Engineer: The target is an HTH gntR-type domain-containing protein from Paenibacillus: MQLNFNSPIPIYMQMVDEVKKALARGELAPGDKIPSHKEQAQISKVNPNTVQKAYQEMEREGLTETLRGQGTFIKNDPTMLIQIRSEMAQAAVRQFIDEMQGLGMVPDEMERMLHEGLHPKGKKGGNNRDET

The starting nanobody, numbered sequentially along its chain, is: QVKLEESGGGLVQAGRSLRLSCAASEHDKYITRMGWFRQAPGKERESVAVIRNNGGITSYADSVKGRFTISRDNAKKTLYLQMNSLKPEDTAVYYCAARLLLGRTYDSWGQGTQVTVSS

Computed backbone of the complex, before any changes:
């Protein structure tokens, strides 16, 4: 996790964003148990009060739930995960468009590049599960 | 926080195989990624293979694809690297590393195990 202590974005919000990114990447799954806020403060080396605020915010957003005597879990809610993945995908598309516009490409060229990338001659249909 | 211990390194002839093991202890239930890294003399440490917590997503360096296989036995809390068709270029110190949820990238490292591939 990369935290930016010089950012105007509060550390607790950066932590919430990193949990969402972990979900989008498949590093966390709906229903997974996560550390207590106290344990997480030790793992992340962040002030415990800041971590507690991050956990409160995740629960308010419906990202997590706390089960008495069992701990804190990623909420098993397919709508939440779909929305997070959609947001991450849209961000990637915007970055692609910005970079290609910087190269002077027009939309038809971008569509052609995406089609070729999804259907390369030396590969079977877009399997990229062997990445990082 | 997470203690990692590598084993299985040694001297081996080119074309042969080795299997590296990495045992994880304490706090391993929050591991989100594990990986194998290597450092050859005079070179920077490089990622070799990475496996995500769900065990279904793996990633490999181009130089080892098709020869190396990363796997994890969750019951034994052990990470493996099967290295087939070894080449002299695979000679390096191999490190096991782990990342916990919201930890730094790879902040838990083993001490390393030497792999030497003779021609």
């Amino acid at each position: 996790m990369q935290l930016n202590f010089n950012s105007p974005i509060p550390i607790y919000m950066q932590m919430v964003d990193e949990v969402k990114k972990a979900l989008a990447r498949g590093e966390l799954a709906p229903g997974d148990k996560i550390p207590s806020h106290k344990e997480q403060a030790q793992i992340s080396k962040v002030n415990p009060n800041t971590v507690q605020k991050a956990y409160q915010e995740m629960e308010r957003e419906g990202l997590t739930e706390t089960l008495r005597g069992q701990g804190t879990f990623i909420k098993n809610d397919p709508t939440m995960l779909i929305q997070i993945r959609s947001e991450m995908a849209q961000a990637a598309v915007r970055q692609f468009i910005d970079e290609m516009q910087g190269l002077g490409m027009v939309p038809d060229e971008m569509e052609r590049m995406l089609h070729e990338g999804l259907h390369p001659k030396g590969k079977k249909g877009g399997n990229n599960r062997d990445e990082t | 926080q997470v203690k990692l211990e590598e084993s299985g390194g040694g001297l081996v002839q080119a074309g042969r195989s080795l299997r590296l093991s990495c045992a994880a202890s304490e706090h391993d239930k929050y591991i989100t990624r594990m990986g194998w890294f290597r450092q050859a003399p005079g070179k920077e440490r490089e990622s070799v293979a990475v496996i995500r917590n769900n065990g279904g997503i793996t990633s490999y360096a181009d130089s080892v694809k098709g020869r190396f296989t990363i796997s994890r036995d969750n019951a034994k809390k052990t990470l493996y690297l099967q290295m087939n068709s070894l080449k002299p270029e695979d000679t390096a110190v191999y490190y096991c590393a782990a990342r916990l949820l919201l930890g730094r990238t790879y902040d838990s490292w083993g001490q390393g195990t030497q792999v030497t591939v003779s021609s």

Analyst: All structures and outcomes here are computed predictions, not measurements.

Engineer: What does Arg33Tyr do in the binder's CDR1?

Analyst: Predicted affinity falls sharply. Arg33 forms a salt bridge with the target's Glu27, despite lying near its positive Arg25. With tyrosine, the complex has no reliable predicted arrangement, which suggests that a positive charge is needed here.

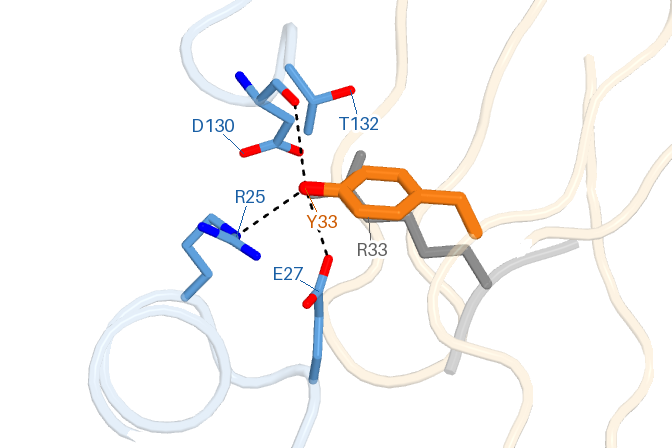
Arg33Tyr near the target's Arg25 and Glu27, with the old side chain gray, the new one orange and target residues blue. Only one of the repeated predictions is pictured each time, with dashes for its possible hydrogen bonds; the text goes by what most predictions agree on, which may be fewer bonds.

Engineer: What about Ser59Tyr + Arg99Lys + Leu101Val + Arg104Phe?

Analyst: That is predicted to bind far worse, with no trustworthy placement. In the parent sequence, CDR3's Leu101 rests against the target's Leu28 and Ile34, which a shorter valine might not reach. But CDR2's Ser59 also meets the target's Asp130 and Glu131, and both arginines graze its Met1, so the cause is unresolved.

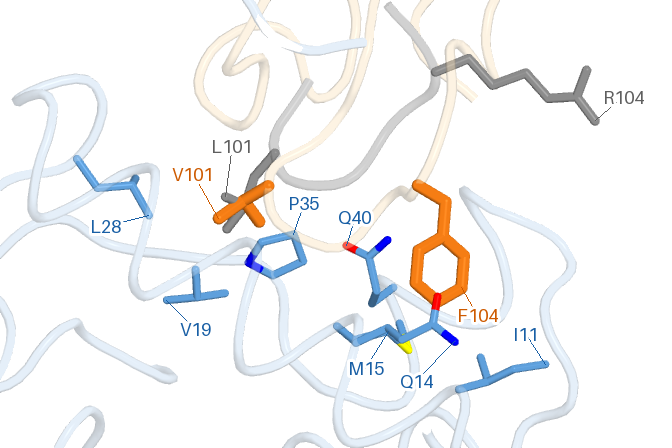
Leu101Val and Arg104Phe with the target's Val19, Leu28 and Gln40.

Engineer: And Tyr30Glu + Thr32Ser + Arg33Ser + Ser59Gly?

Analyst: Predicted binding is greatly reduced, and the binder's position becomes uncertain. In CDR1, Tyr30 lies against the target's Ile34 and Pro35, while Thr32 and Arg33 engage its Glu27. Losing the ring and the positive charge could both hurt.

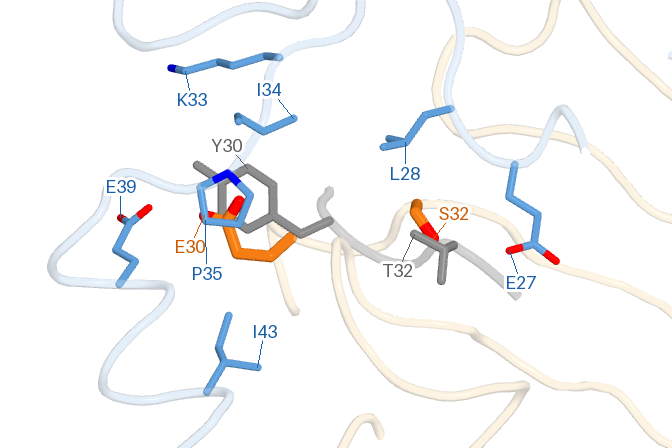
Tyr30Glu and Thr32Ser near the target's Glu27, Ile34 and Pro35.

Engineer: How does Arg33Gly + Asn53Val + Ser59Gly + Leu100Val fare?

Analyst: The modelled interaction gets much weaker, leaving no dependable geometry. Asn53 only brushes the target's Glu27, and Leu100 contacts its Ile43. Glycines cannot supply Arg33's salt bridge or Ser59's hydrogen bond to the target's Asp130 backbone. Given the first step, losing Arg33 may be enough.

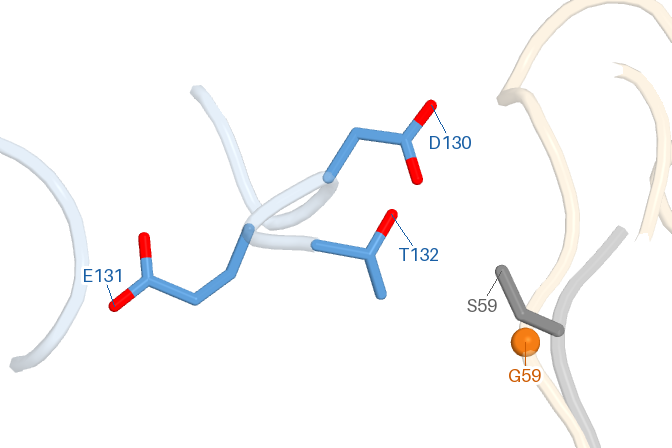
Ser59Gly beside the target's Asp130, Glu131 and Thr132.

Engineer: What happens with Leu100Met + Leu101Glu in CDR3?

Analyst: The pair is predicted to be strongly deleterious, and no binding mode is well supported. Methionine keeps a hydrophobic side chain for the target's Ile43, but glutamate brings a charge to where Leu101 meets its Leu28 and Ile34. Burying that charge is the likelier problem, though it isn't tested alone.

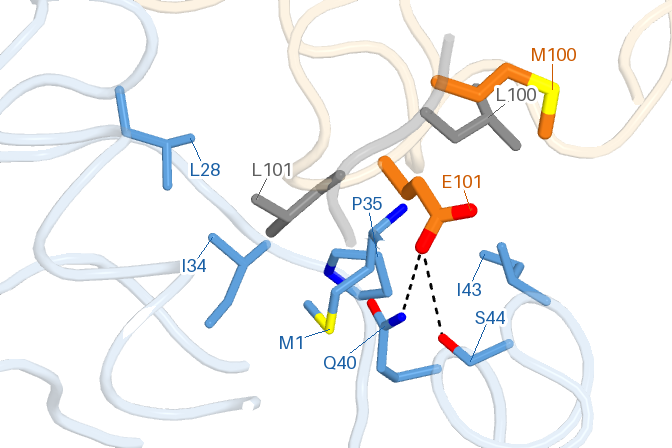
Leu100Met and Leu101Glu with the target's Leu28, Ile34 and Ile43.

Engineer: What does Gly103Ala do?

Analyst: It is predicted to bind better and joins the parent sequence. Both residues make the same backbone hydrogen bond with the target's Met1, so their contacts don't explain the gain. Alanine may stiffen CDR3 in a useful shape.

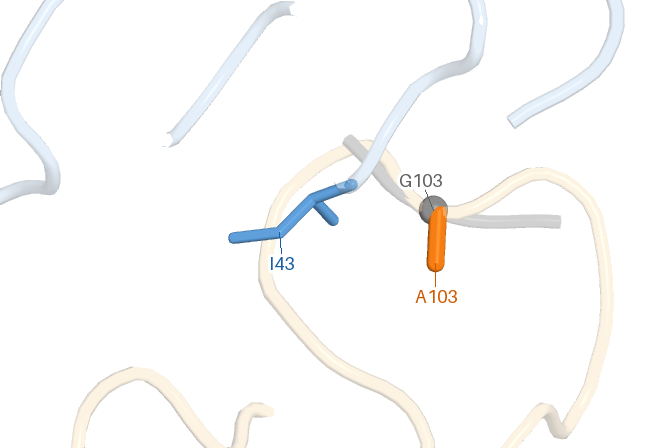
Gly103Ala with the target's Ile43.

Engineer: Then Ser59Gly + Leu102Phe?

Analyst: Predicted affinity drops steeply, and the binder has no convincing placement. Ser59 now simply touches the target's Asp130. CDR3's Leu102 nestles among the target's Met1, Glu18, Val19 and Gln40, with its backbone hydrogen-bonded to Ser44. This step can't separate the two mutations.

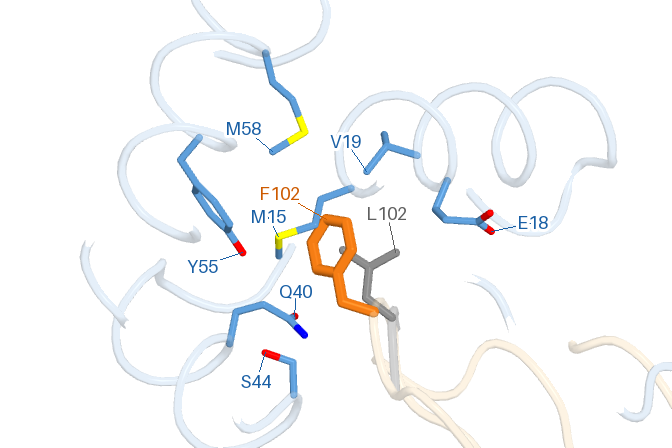
Leu102Phe among the target's Glu18, Val19, Gln40 and Ser44.

Engineer: What about Tyr30Arg + Arg33Met + Tyr106Trp + Asp107Ser?

Analyst: Predicted binding is heavily reduced, again without a reliable arrangement. In this parent sequence, Tyr30 lies along the target's Lys33, Ile34 and Pro35 and hydrogen-bonds to its Glu39. Arginine might be repelled by that lysine, and methionine cannot form the salt bridge to the target's Glu27. CDR3's Tyr106 touches the target's Thr132 and Asp107 skims its Ile43, so those changes may also contribute.

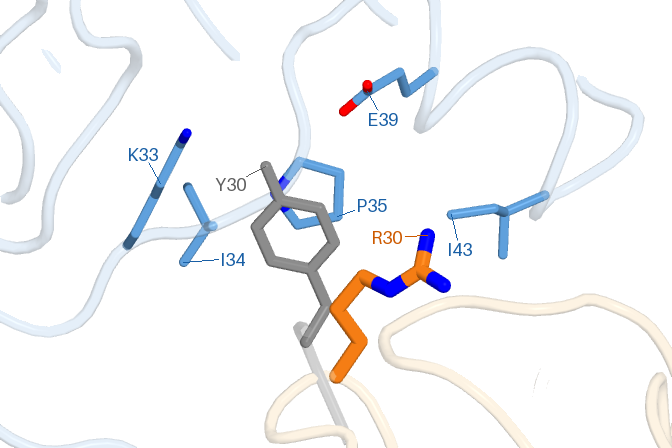
Tyr30Arg near the target's Lys33, Ile34, Pro35 and Glu39.

Engineer: And Leu102Phe by itself?

Analyst: It is predicted to bind much worse, with the placement uncertain, so it could account for the earlier pair's result. The site between the target's Val19 and Gln40 appears to accommodate a branched leucine but not a larger, rigid ring.

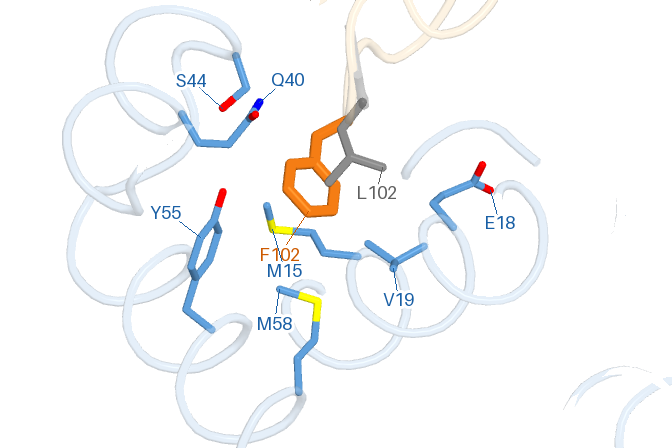
Leu102Phe with the target's Met15, Val19 and Gln40.

Engineer: How about Gly55Ser + Leu100Gln?

Analyst: The modelled interaction gets stronger, and both carry forward. CDR2's Gly55 has no consistent contact, whereas serine sits against the target's Gly26 and forms a backbone hydrogen bond with it. Gln100 keeps the contact with the target's Ile43. The binder's Asn54 also gains hydrogen bonds to the target's Glu27 backbone and Asp32, and Leu102 reaches its Met15. Better seating of CDR2 is a plausible reason, but neither mutation is isolated.

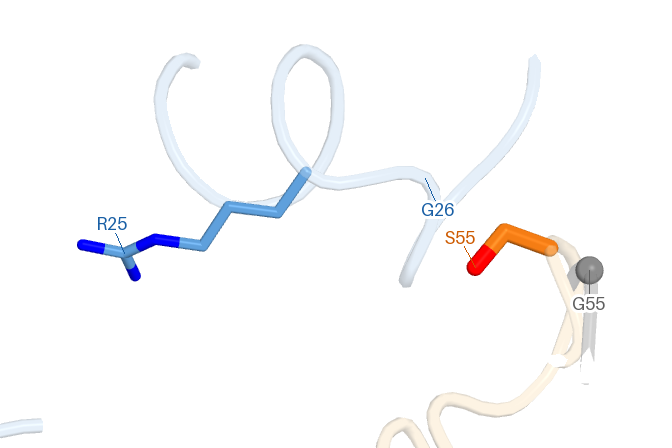
Gly55Ser beside the target's Arg25 and Gly26.

Engineer: What comes of Arg52His + Arg104Leu?

Analyst: Predicted affinity falls a long way. In CDR2, His52 still touches the target's Arg25 and Glu27, but a hydrogen bond replaces the salt bridge to Glu27. In CDR3, Arg104 hydrogen-bonds to the backbone of the target's Ser44 and Lys45; leucine can't, and contacts its Leu3 instead. Tyr30 also loses touch with the target's Lys33. Any of these losses could matter.

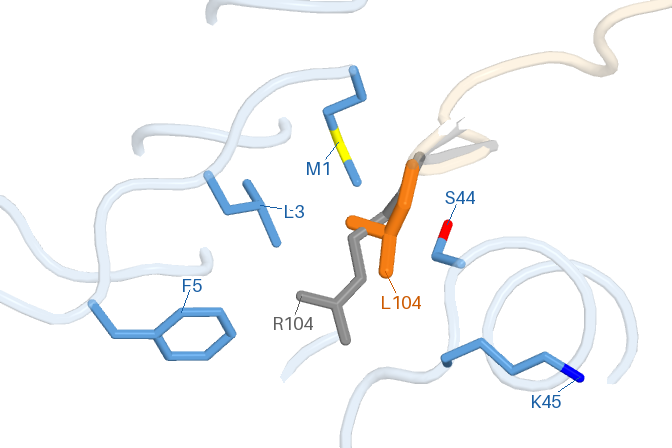
Arg104Leu near the target's Leu3, Ser44 and Lys45.

Engineer: And Thr32Val + Arg33Lys + Arg52Ala + Asn54Ala?

Analyst: Predicted binding is improved, making this the parent sequence. Val32 stays against the target's Glu27, and the binder's Lys33 keeps that salt bridge. Ala52 retains contact with Glu27 without a bridge, and neither position 33 nor 52 now puts a positive charge close to the target's Arg25. Ala54 trades asparagine's hydrogen bonds for a backbone bond to the target's Gly26, and rests on its Leu28 and Ala29. Less repulsion and a closer fit may help, but the credit belongs to the set. Arg52's bridge seems dispensable here, which points tentatively to Arg104Leu in the previous step.

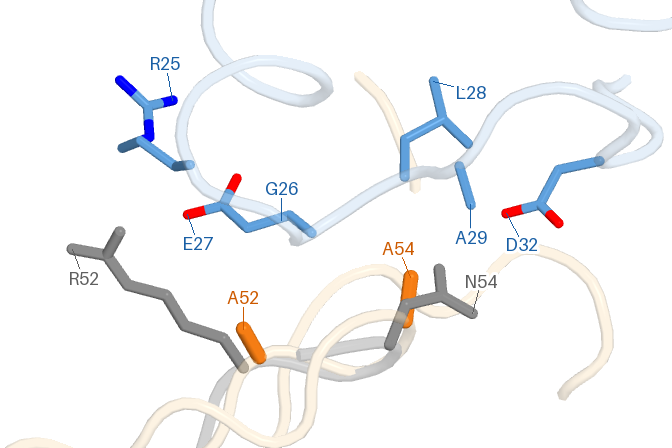
Arg52Ala and Asn54Ala along the target's Arg25, Gly26, Glu27, Leu28 and Ala29.

Engineer: What does Tyr30Lys + Leu102Thr do?

Analyst: It is predicted to be highly deleterious, with no credible arrangement. Lysine removes the ring that covers the target's Ile34 and Pro35, and brings a like charge toward its Lys33. Threonine is smaller and more polar than leucine, so it probably underfills the site by the target's Met15 and Val19. Either could be responsible.

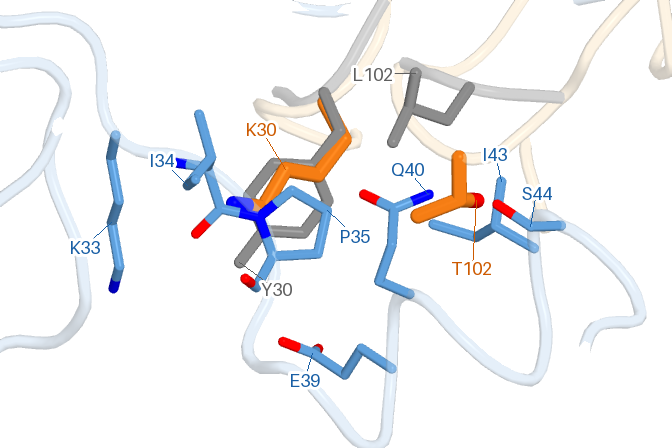
Tyr30Lys and Leu102Thr laid onto the parent sequence's pose, near the target's Lys33, Ile34, Pro35 and Gln40.

Engineer: What about Lys33Arg + Arg99Lys on the binder?

Analyst: Predicted binding is essentially unchanged, so the parent sequence stays. Arg33 keeps the salt bridge to the target's Glu27 while again approaching its Arg25, and either residue at 99 only grazes its Met1. Having a positive charge at 33 seems to matter more than which residue supplies it.

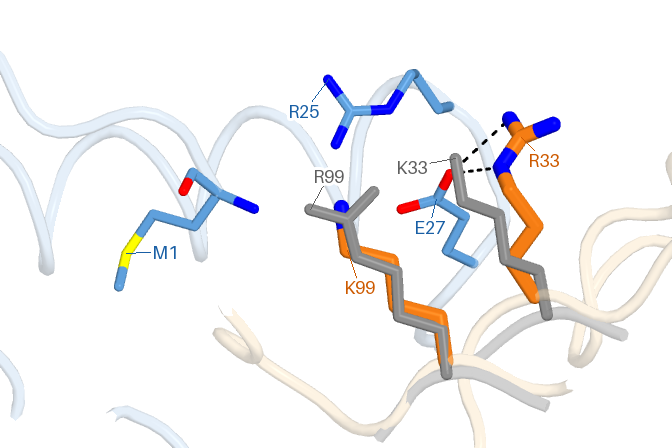
Lys33Arg and Arg99Lys with the target's Met1, Arg25 and Glu27.

Engineer: And Ile57Arg in CDR2?

Analyst: It is predicted to be about neutral and isn't kept. Isoleucine scarcely reaches the target's Arg25, while arginine lies against it and hydrogen-bonds to its backbone. The added contacts bring no clear gain, perhaps because immobilizing a long side chain offsets them.

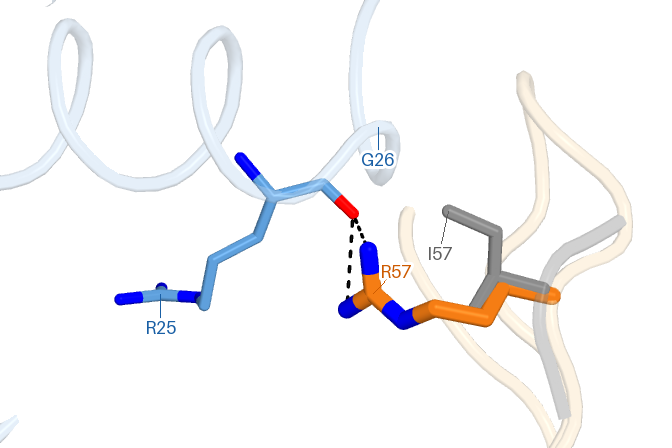
Ile57Arg beside the target's Arg25 and Gly26.

Engineer: Which design is best overall?

Analyst: The one carrying Thr32Val + Arg33Lys + Arg52Ala + Asn54Ala + Gly55Ser + Leu100Gln + Gly103Ala. It is predicted to bind far better than the start, and its interface is modelled with confidence.

Its sequence is: QVKLEESGGGLVQAGRSLRLSCAASEHDKYIVKMGWFRQAPGKERESVAVIANASGITSYADSVKGRFTISRDNAKKTLYLQMNSLKPEDTAVYYCAARQLLARTYDSWGQGTQVTVSS

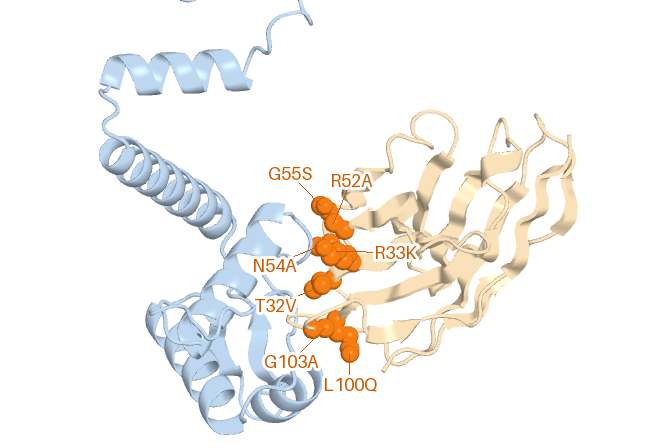
The whole final complex, with the target pale blue, the binder pale orange and the side chains that differ from the start as orange spheres.

Engineer: What does this target want from a binder?

Analyst: The predictions favor lysine or arginine at binder position 33, facing the target's Glu27, and leucine at 102, fitted among its Met15, Val19 and Gln40. Alanine is preferred to glycine at 103.

On evidence from combined mutations only, they also favor Tyr30 over the target's Ile34 and Pro35, hydrophobic Leu101 against its Leu28 and Ile34, and Arg104 donating hydrogen bonds to its Ser44 and Lys45 backbone. Small residues at 52, 54 and 55 suit the target's loop from Gly26 to Ala29, where backbone hydrogen bonds hold CDR2.

They argue against an uncharged residue at 33 or a bulky ring at 102 and, less directly, against a charge at 30 or 101 or a small polar residue at 102.